Student: What is the target, and where does the binder sit?

Tutor: It is an acylphosphatase-like domain-containing protein from a marine sediment metagenome, possibly one domain of it. The site spans a glycine-rich loop, the helix after it, a neighbouring loop and the C-terminal strand. Every structure and outcome here is a model's prediction, not an experimental finding.

Student: The target sequence is: MVDKYVHIKVKGYVHGVGFRFYAIRYADKLNINGTVRNKYDGSVEIYAEGKEEDINKFIEVIRTGPRSAVIKEVIIDEYKKSRDYNTFDIIF

The starting design, a 92-residue minibinder, is: SEEERELRIEALKKQFELEKLFDKRYRRMRERAKRKGADKEAFKKERKKYYEAFEIFFKLFEEGNFEKAIELLDKEIEILREEIRRDEEEDQ

Backbone model:
Amino acid sequence: MVDKYVHIKVKGYVHGVGFRFYAIRYADKLNINGTVRNKYDGSVEIYAEGKEEDINKFIEVIRTGPRSAVIKEVIIDEYKKSRDYNTFDIIF
Amino acid sequence: SEEERELRIEALKKQFELEKLFDKRYRRMRERAKRKGADKEAFKKERKKYYEAFEIFFKLFEEGNFEKAIELLDKEIEILREEIRRDEEEDQ
């Protein structure tokens, strides 16, 4: 049952390092729905919805990031109303 | 060393190029899957093919094997450019 919804913004040197593919891999493993996007300001934006336990694991995975990334800040905000994602995918 | 630093920079430039080509190809793959009504598991299987090469690159990059990473990137870029060229021919 999907019961936790988070918006995640990752700041640092996170474009061109496979971050979006990293996020997809773990979202698929943890049954997370949502989106991942490279933002014009150089950040990576993620919407993630899933079971609370799985979302908590996903957040820790995102805080680690792929080895090539230099993560300077991770901003996480929980939202209350599901966006009804049924996949996890890259958007542009 | 200065030579190693130059190879690292070259690998990163090629990885950035690869990500741009991948995004172009991924958009078309996703649109085709939507039109065919592909199920969720079939789509996940197709997108897995696209990120496997990135995993190999990042492993080599983290190991400092920039010459091998560049060699693999050049092969993947050629493959993606050919796939994009075929897509454009089909649209004409």

The first candidate combines D23→K and Y51→H. On binder helix 1, D23 forms a salt bridge with target R20 and touches target F92. On helix 2, Y51 lies against target F21 and I24. What happens?

Tutor: Predicted affinity falls sharply, and the binder cannot be placed reliably. Lysine may repel target R20, and histidine may cover the hydrophobic patch poorly, but the effects cannot be separated. The starting design remains the baseline, the best so far, on which each candidate is built.

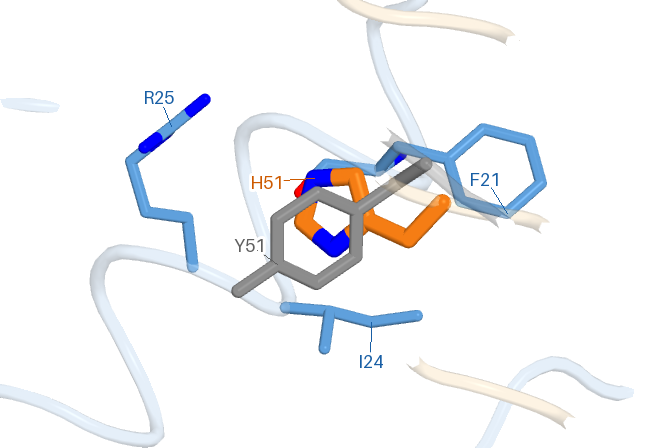
Y51→H near target F21, I24 and R25, with the old side chain gray, the new one orange and target residues blue. Throughout, dashed lines are the polar contacts of just the one model drawn; the description keeps to bonds found in a majority of the models.

Student: What about F58→H with E62→D, both on helix 2? F58 contacts target V17, G18 and S68, while E62 pairs with target R67.

Tutor: Predicted affinity rises, so both mutations enter the baseline. H58 hydrogen-bonds to the backbone of target V17 and touches target P66, and D62 keeps the salt bridge. Binder Q15 and E19 also gain hydrogen bonds. A polar ring may suit this exposed backbone, though neither mutation can take the credit alone.

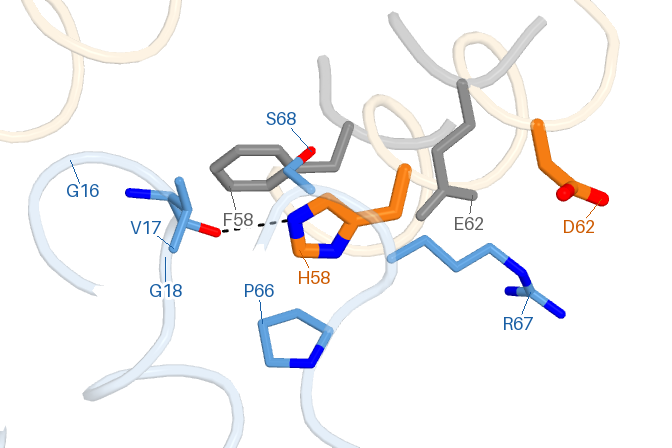
F58→H and E62→D beside target V17, G18, P66, R67 and S68.

Student: E55, on helix 2, forms a salt bridge with target R25. How does E55→D fare?

Tutor: It is predicted to be tolerated, with little change, and the baseline keeps E55. Aspartate preserves the bridge, suggesting that either acid can reach the flexible arginine.

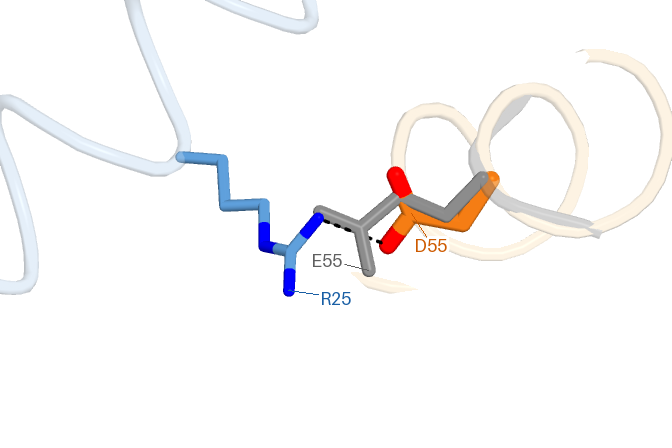
E55→D beside target R25.

Student: On helix 1, Q15 touches target V17 and hydrogen-bonds to target S68. What does Q15→L do?

Tutor: Predicted affinity rises greatly, and L15 joins the baseline. Leucine gives up the hydrogen bond but still rests on target V17. Elsewhere, binder R8 bonds to the backbone of target R67, and binder E19 meets target F21. A hydrophobic side chain probably suits the valine better than an amide, which must shed water to pack there.

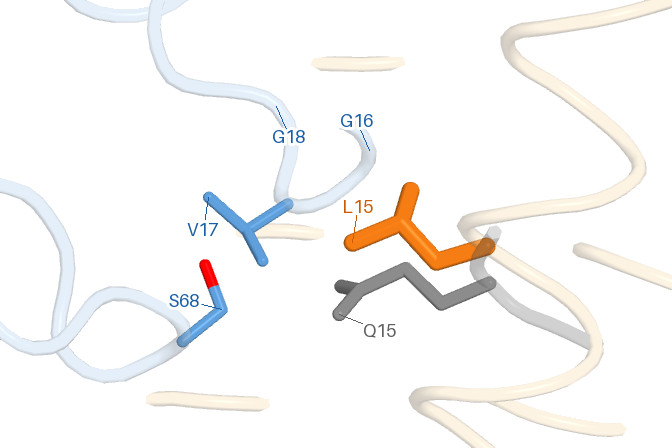
Q15→L beside target G16, V17, G18 and S68.

Student: E19, a turn further along, hydrogen-bonds to the target backbone at G16, V17 and G18, pairs with target R20 and touches target F21. What about E19→D?

Tutor: This mutation is predicted to be damaging. D19 retains the salt bridge and contact with target G16, but the backbone bonds disappear. Being one carbon shorter, it probably cannot seat its carboxylate against the loop's amide groups.

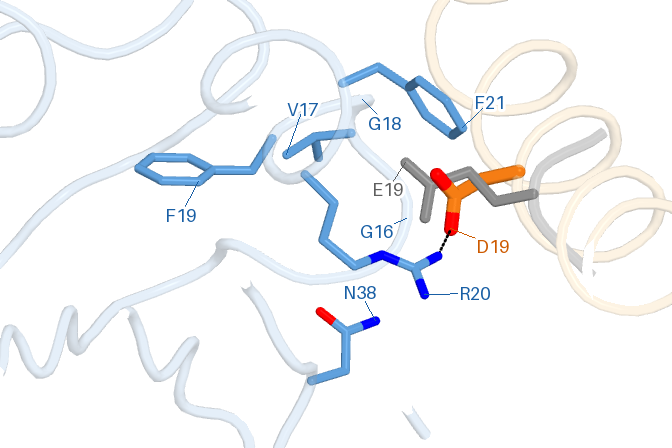
E19→D near target G16 through F21 and N38.

Student: Another candidate pairs E19→L, at that same loop, with R27→M. R27, also on helix 1, leans on target F92. What follows?

Tutor: A steep fall in predicted affinity. M27 still touches target F92, and L19 lies against the loop and target F21, but without hydrogen bonds or a salt bridge. Given the aspartate result, losing the glutamate is the likelier cause, although M27 may contribute.

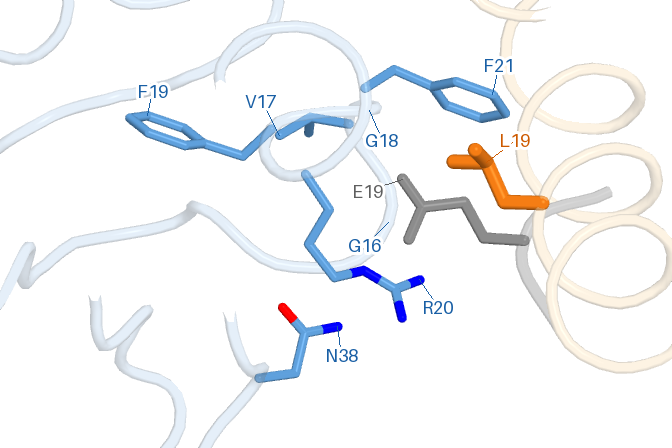
E19→L near target G16 through F21 and N38.

Student: In the baseline, R47 on helix 2 forms a salt bridge with target D89. How does R47→H compare?

Tutor: Predicted affinity falls. H47 touches target I24 and hydrogen-bonds to target D89, while binder Y51 loses its own bond to that aspartate. With both gains and losses, the contacts give no clear explanation.

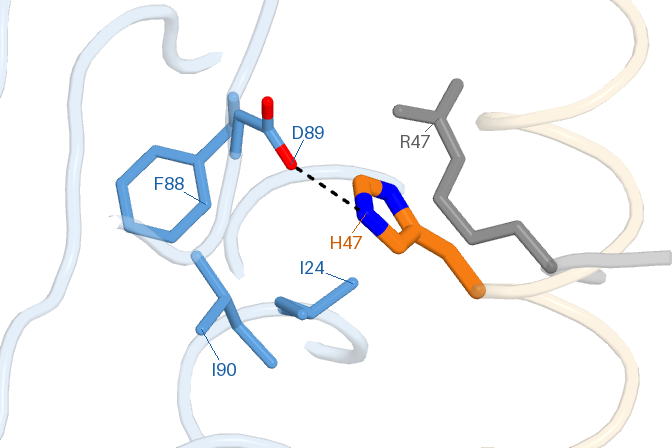
R47→H beside target I24, F88, D89 and I90.

Student: And R47→T, replacing the same partner of target D89?

Tutor: Predicted affinity is about level, and the baseline keeps R47. T47 makes no lasting contact with the target, and binder Y26 and Y51 lose their hydrogen bonds to target D89. These polar links appear dispensable, perhaps because water readily replaces them.

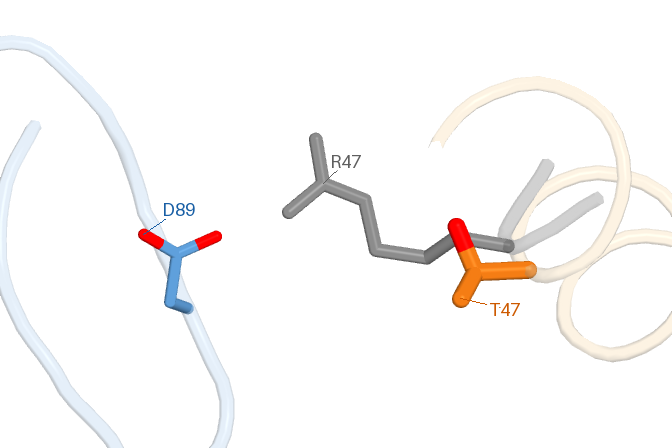
R47→T beside target D89.

Student: D23 still pairs with target R20 and touches target F92. What happens with D23→W?

Tutor: The change is predicted to be damaging. Tryptophan spreads across target R20, F21, I90 and F92, but the salt bridge goes, and binder F22 and Y26 lose some packing. The large ring seems to sacrifice a charge pair while displacing its neighbours.

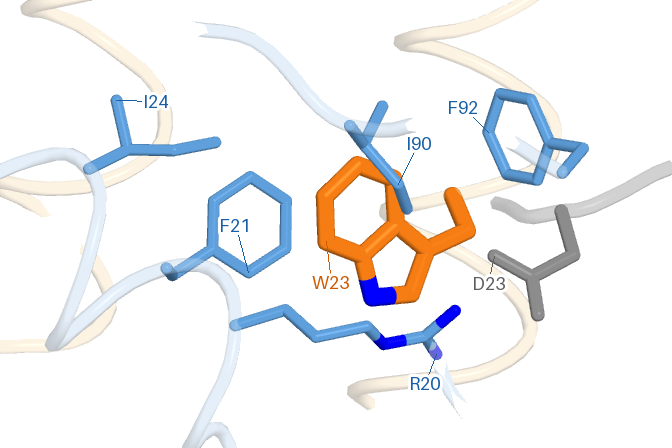
D23→W among target R20, F21, I24, I90 and F92.

Student: L15 rests on target V17. What does L15→I do?

Tutor: Predicted affinity falls. Isoleucine still meets that valine, but the contacts that binder R8 and E19 gain with leucine are lost. Branching next to the backbone may shift how the helix sits.

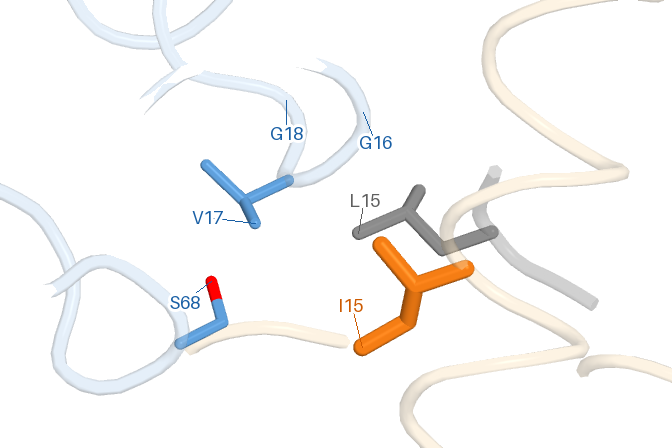
L15→I beside target G16, V17, G18 and S68.

Student: And L15→H, at the same contact with target V17?

Tutor: It is predicted to be severely damaging. The new histidine touches the valine and hydrogen-bonds to the backbone of target G16, yet binder E19 loses target F21 and binder F61 loses target R67. As with glutamine, a hydrogen bond seems a poor substitute for a good hydrophobic fit.

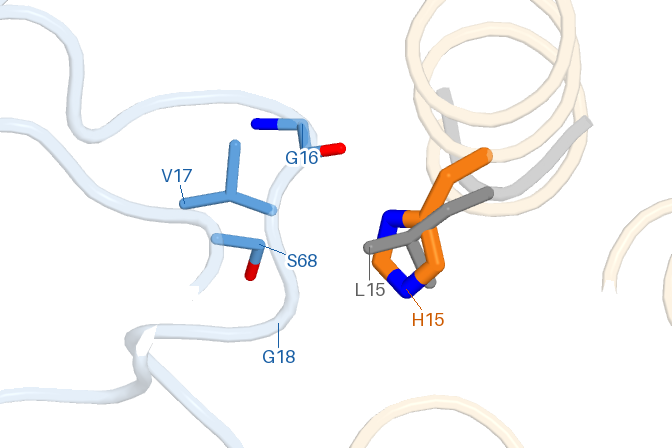
L15→H beside target G16, V17, G18 and S68.

Student: F54, on helix 2, sits against target F21. How does F54→Y fare?

Tutor: Here predicted affinity falls. Tyrosine keeps that contact and also reaches target G18. Its hydroxyl may become partly buried without a hydrogen-bond partner.

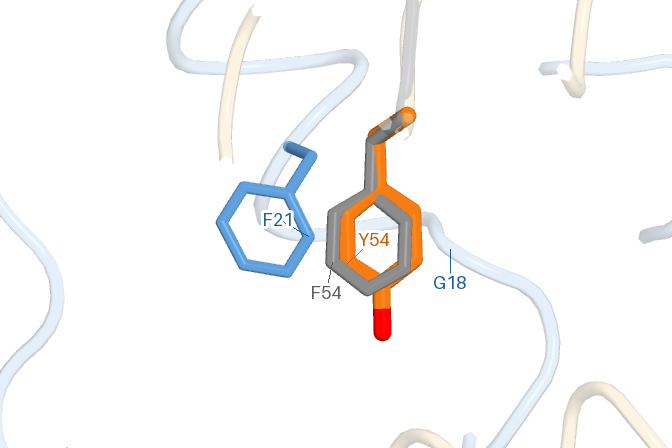
F54→Y beside target G18 and F21.

Student: Returning to the leucine against target V17, what about L15→W?

Tutor: Predicted affinity falls a long way. W15 touches target V17, G18 and S68, but binder E19, Y51 and F61 all lose contacts. The ring is probably too bulky and disturbs the fit elsewhere.

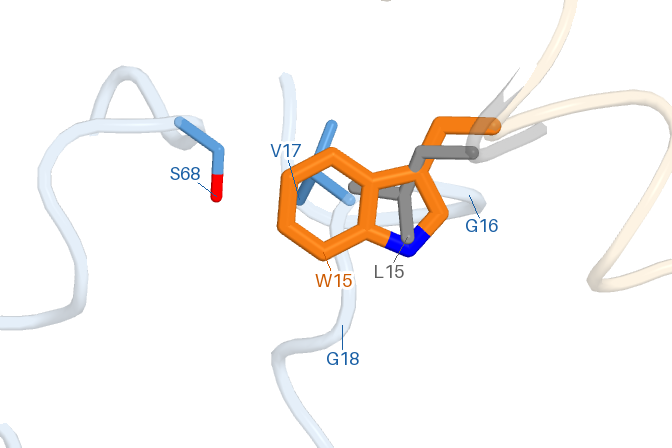
L15→W beside target G16, V17, G18 and S68.

Student: What does F54→T do in place of the ring that meets target F21?

Tutor: This candidate's predicted affinity falls sharply. Threonine still touches that phenylalanine, while the surrounding contacts rearrange. A small polar side chain probably covers it poorly, and branching near the backbone is unfavorable in helices. That fits the milder loss with tyrosine, which retains a ring.

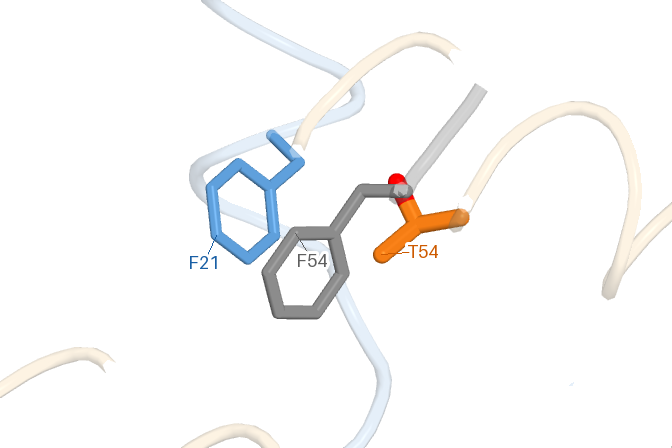
F54→T beside target F21.

Student: Y26, on helix 1, hydrogen-bonds to target D89 and touches target I90 and F92. What about Y26→F?

Tutor: The mutation is predicted to be advantageous, and F26 enters the baseline. It keeps only the contact with target F92, while binder Y51 settles against target D89 and binder D62 regains its salt bridge to target R67. Perhaps stripping water from the hydroxyl costs more than its bond returns, though the contacts do not settle this.

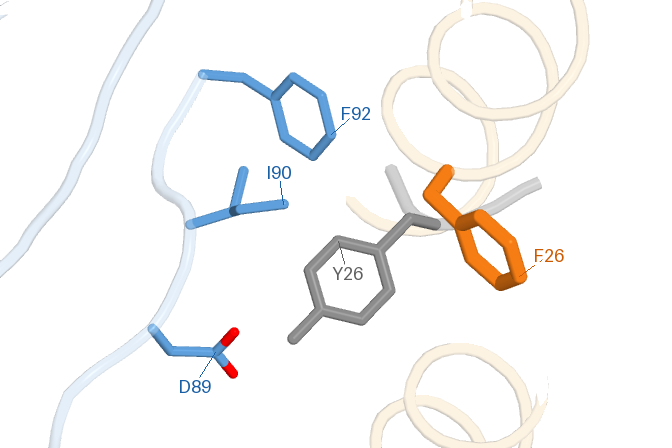
Y26→F beside target D89, I90 and F92.

Student: Now consider F22→Y with Y51→A. F22, on helix 1, touches target F21 and I90. Y51 contacts target F21 and I24 and hydrogen-bonds to target D89. How does that candidate do?

Tutor: Together they are predicted to be highly damaging. Both new side chains touch only target F21. Alanine probably leaves the hydrophobic patch partly uncovered, and the added hydroxyl may suit it badly, but their shares are unknown.

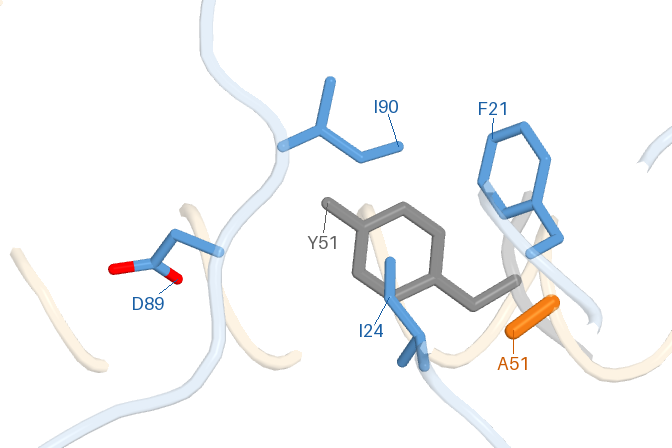
Y51→A beside target F21, I24, D89 and I90.

Student: R47 still pairs with target D89 in this baseline. What happens with R47→I?

Tutor: Predicted affinity falls, so arginine stays. I47 has no persistent target contact, and binder Y51 loses its hold on target D89. Threonine is tolerated in the earlier baseline despite similar losses, so the contacts leave this difference unexplained.

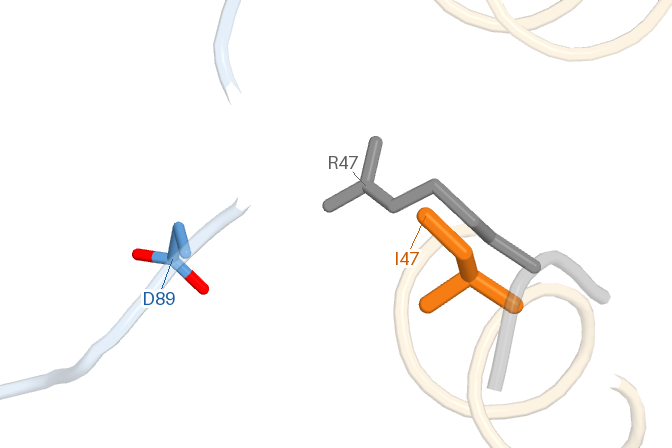
R47→I beside target D89.

Student: Which design is best overall?

Tutor: The one carrying Q15→L, Y26→F, F58→H and E62→D. Its predicted affinity is far above that of the starting design, and its interface is modelled with confidence.

Its sequence is: SEEERELRIEALKKLFELEKLFDKRFRRMRERAKRKGADKEAFKKERKKYYEAFEIFHKLFDEGNFEKAIELLDKEIEILREEIRRDEEEDQ

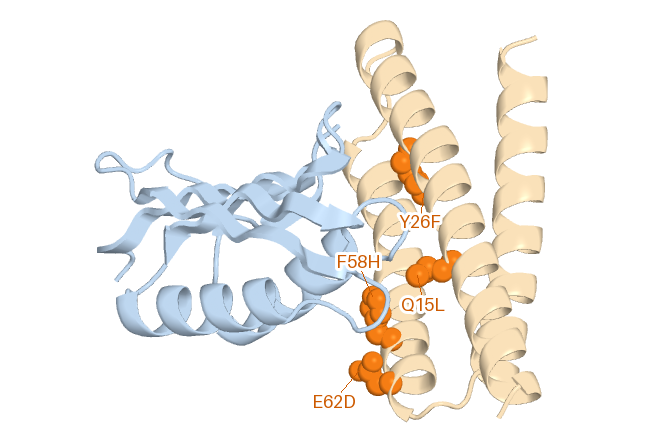
The whole final complex, with the target pale blue, the binder pale orange and side chains that differ from the start as orange spheres.

Student: So what does this target want from a binder?

Tutor: At the glycine-rich loop, the predictions favor glutamate at binder position 19, long enough to bond to the backbone of target G16 through G18 while pairing with target R20. Beside it, they favor leucine at 15 against target V17, ahead of polar, bulkier or differently branched side chains.

Over the hydrophobic patch of target F21, I24, I90 and F92, they favor aromatic rings: phenylalanine rather than tyrosine at binder 26 and 54, along with binder F22 and Y51, whose support comes only from paired mutations. Binder H58 at the loop backbone and D62 at target R67 are favored as a pair. The best design also has acids at 23 and 55, facing target R20 and R25, and either length serves at 55. Position 47 accepts arginine or threonine, while histidine and isoleucine do worse.

The predictions argue against shortening binder E19, replacing the acid at 23, shrinking the rings over target F21, or adding bulk and polar groups merely to collect more contacts.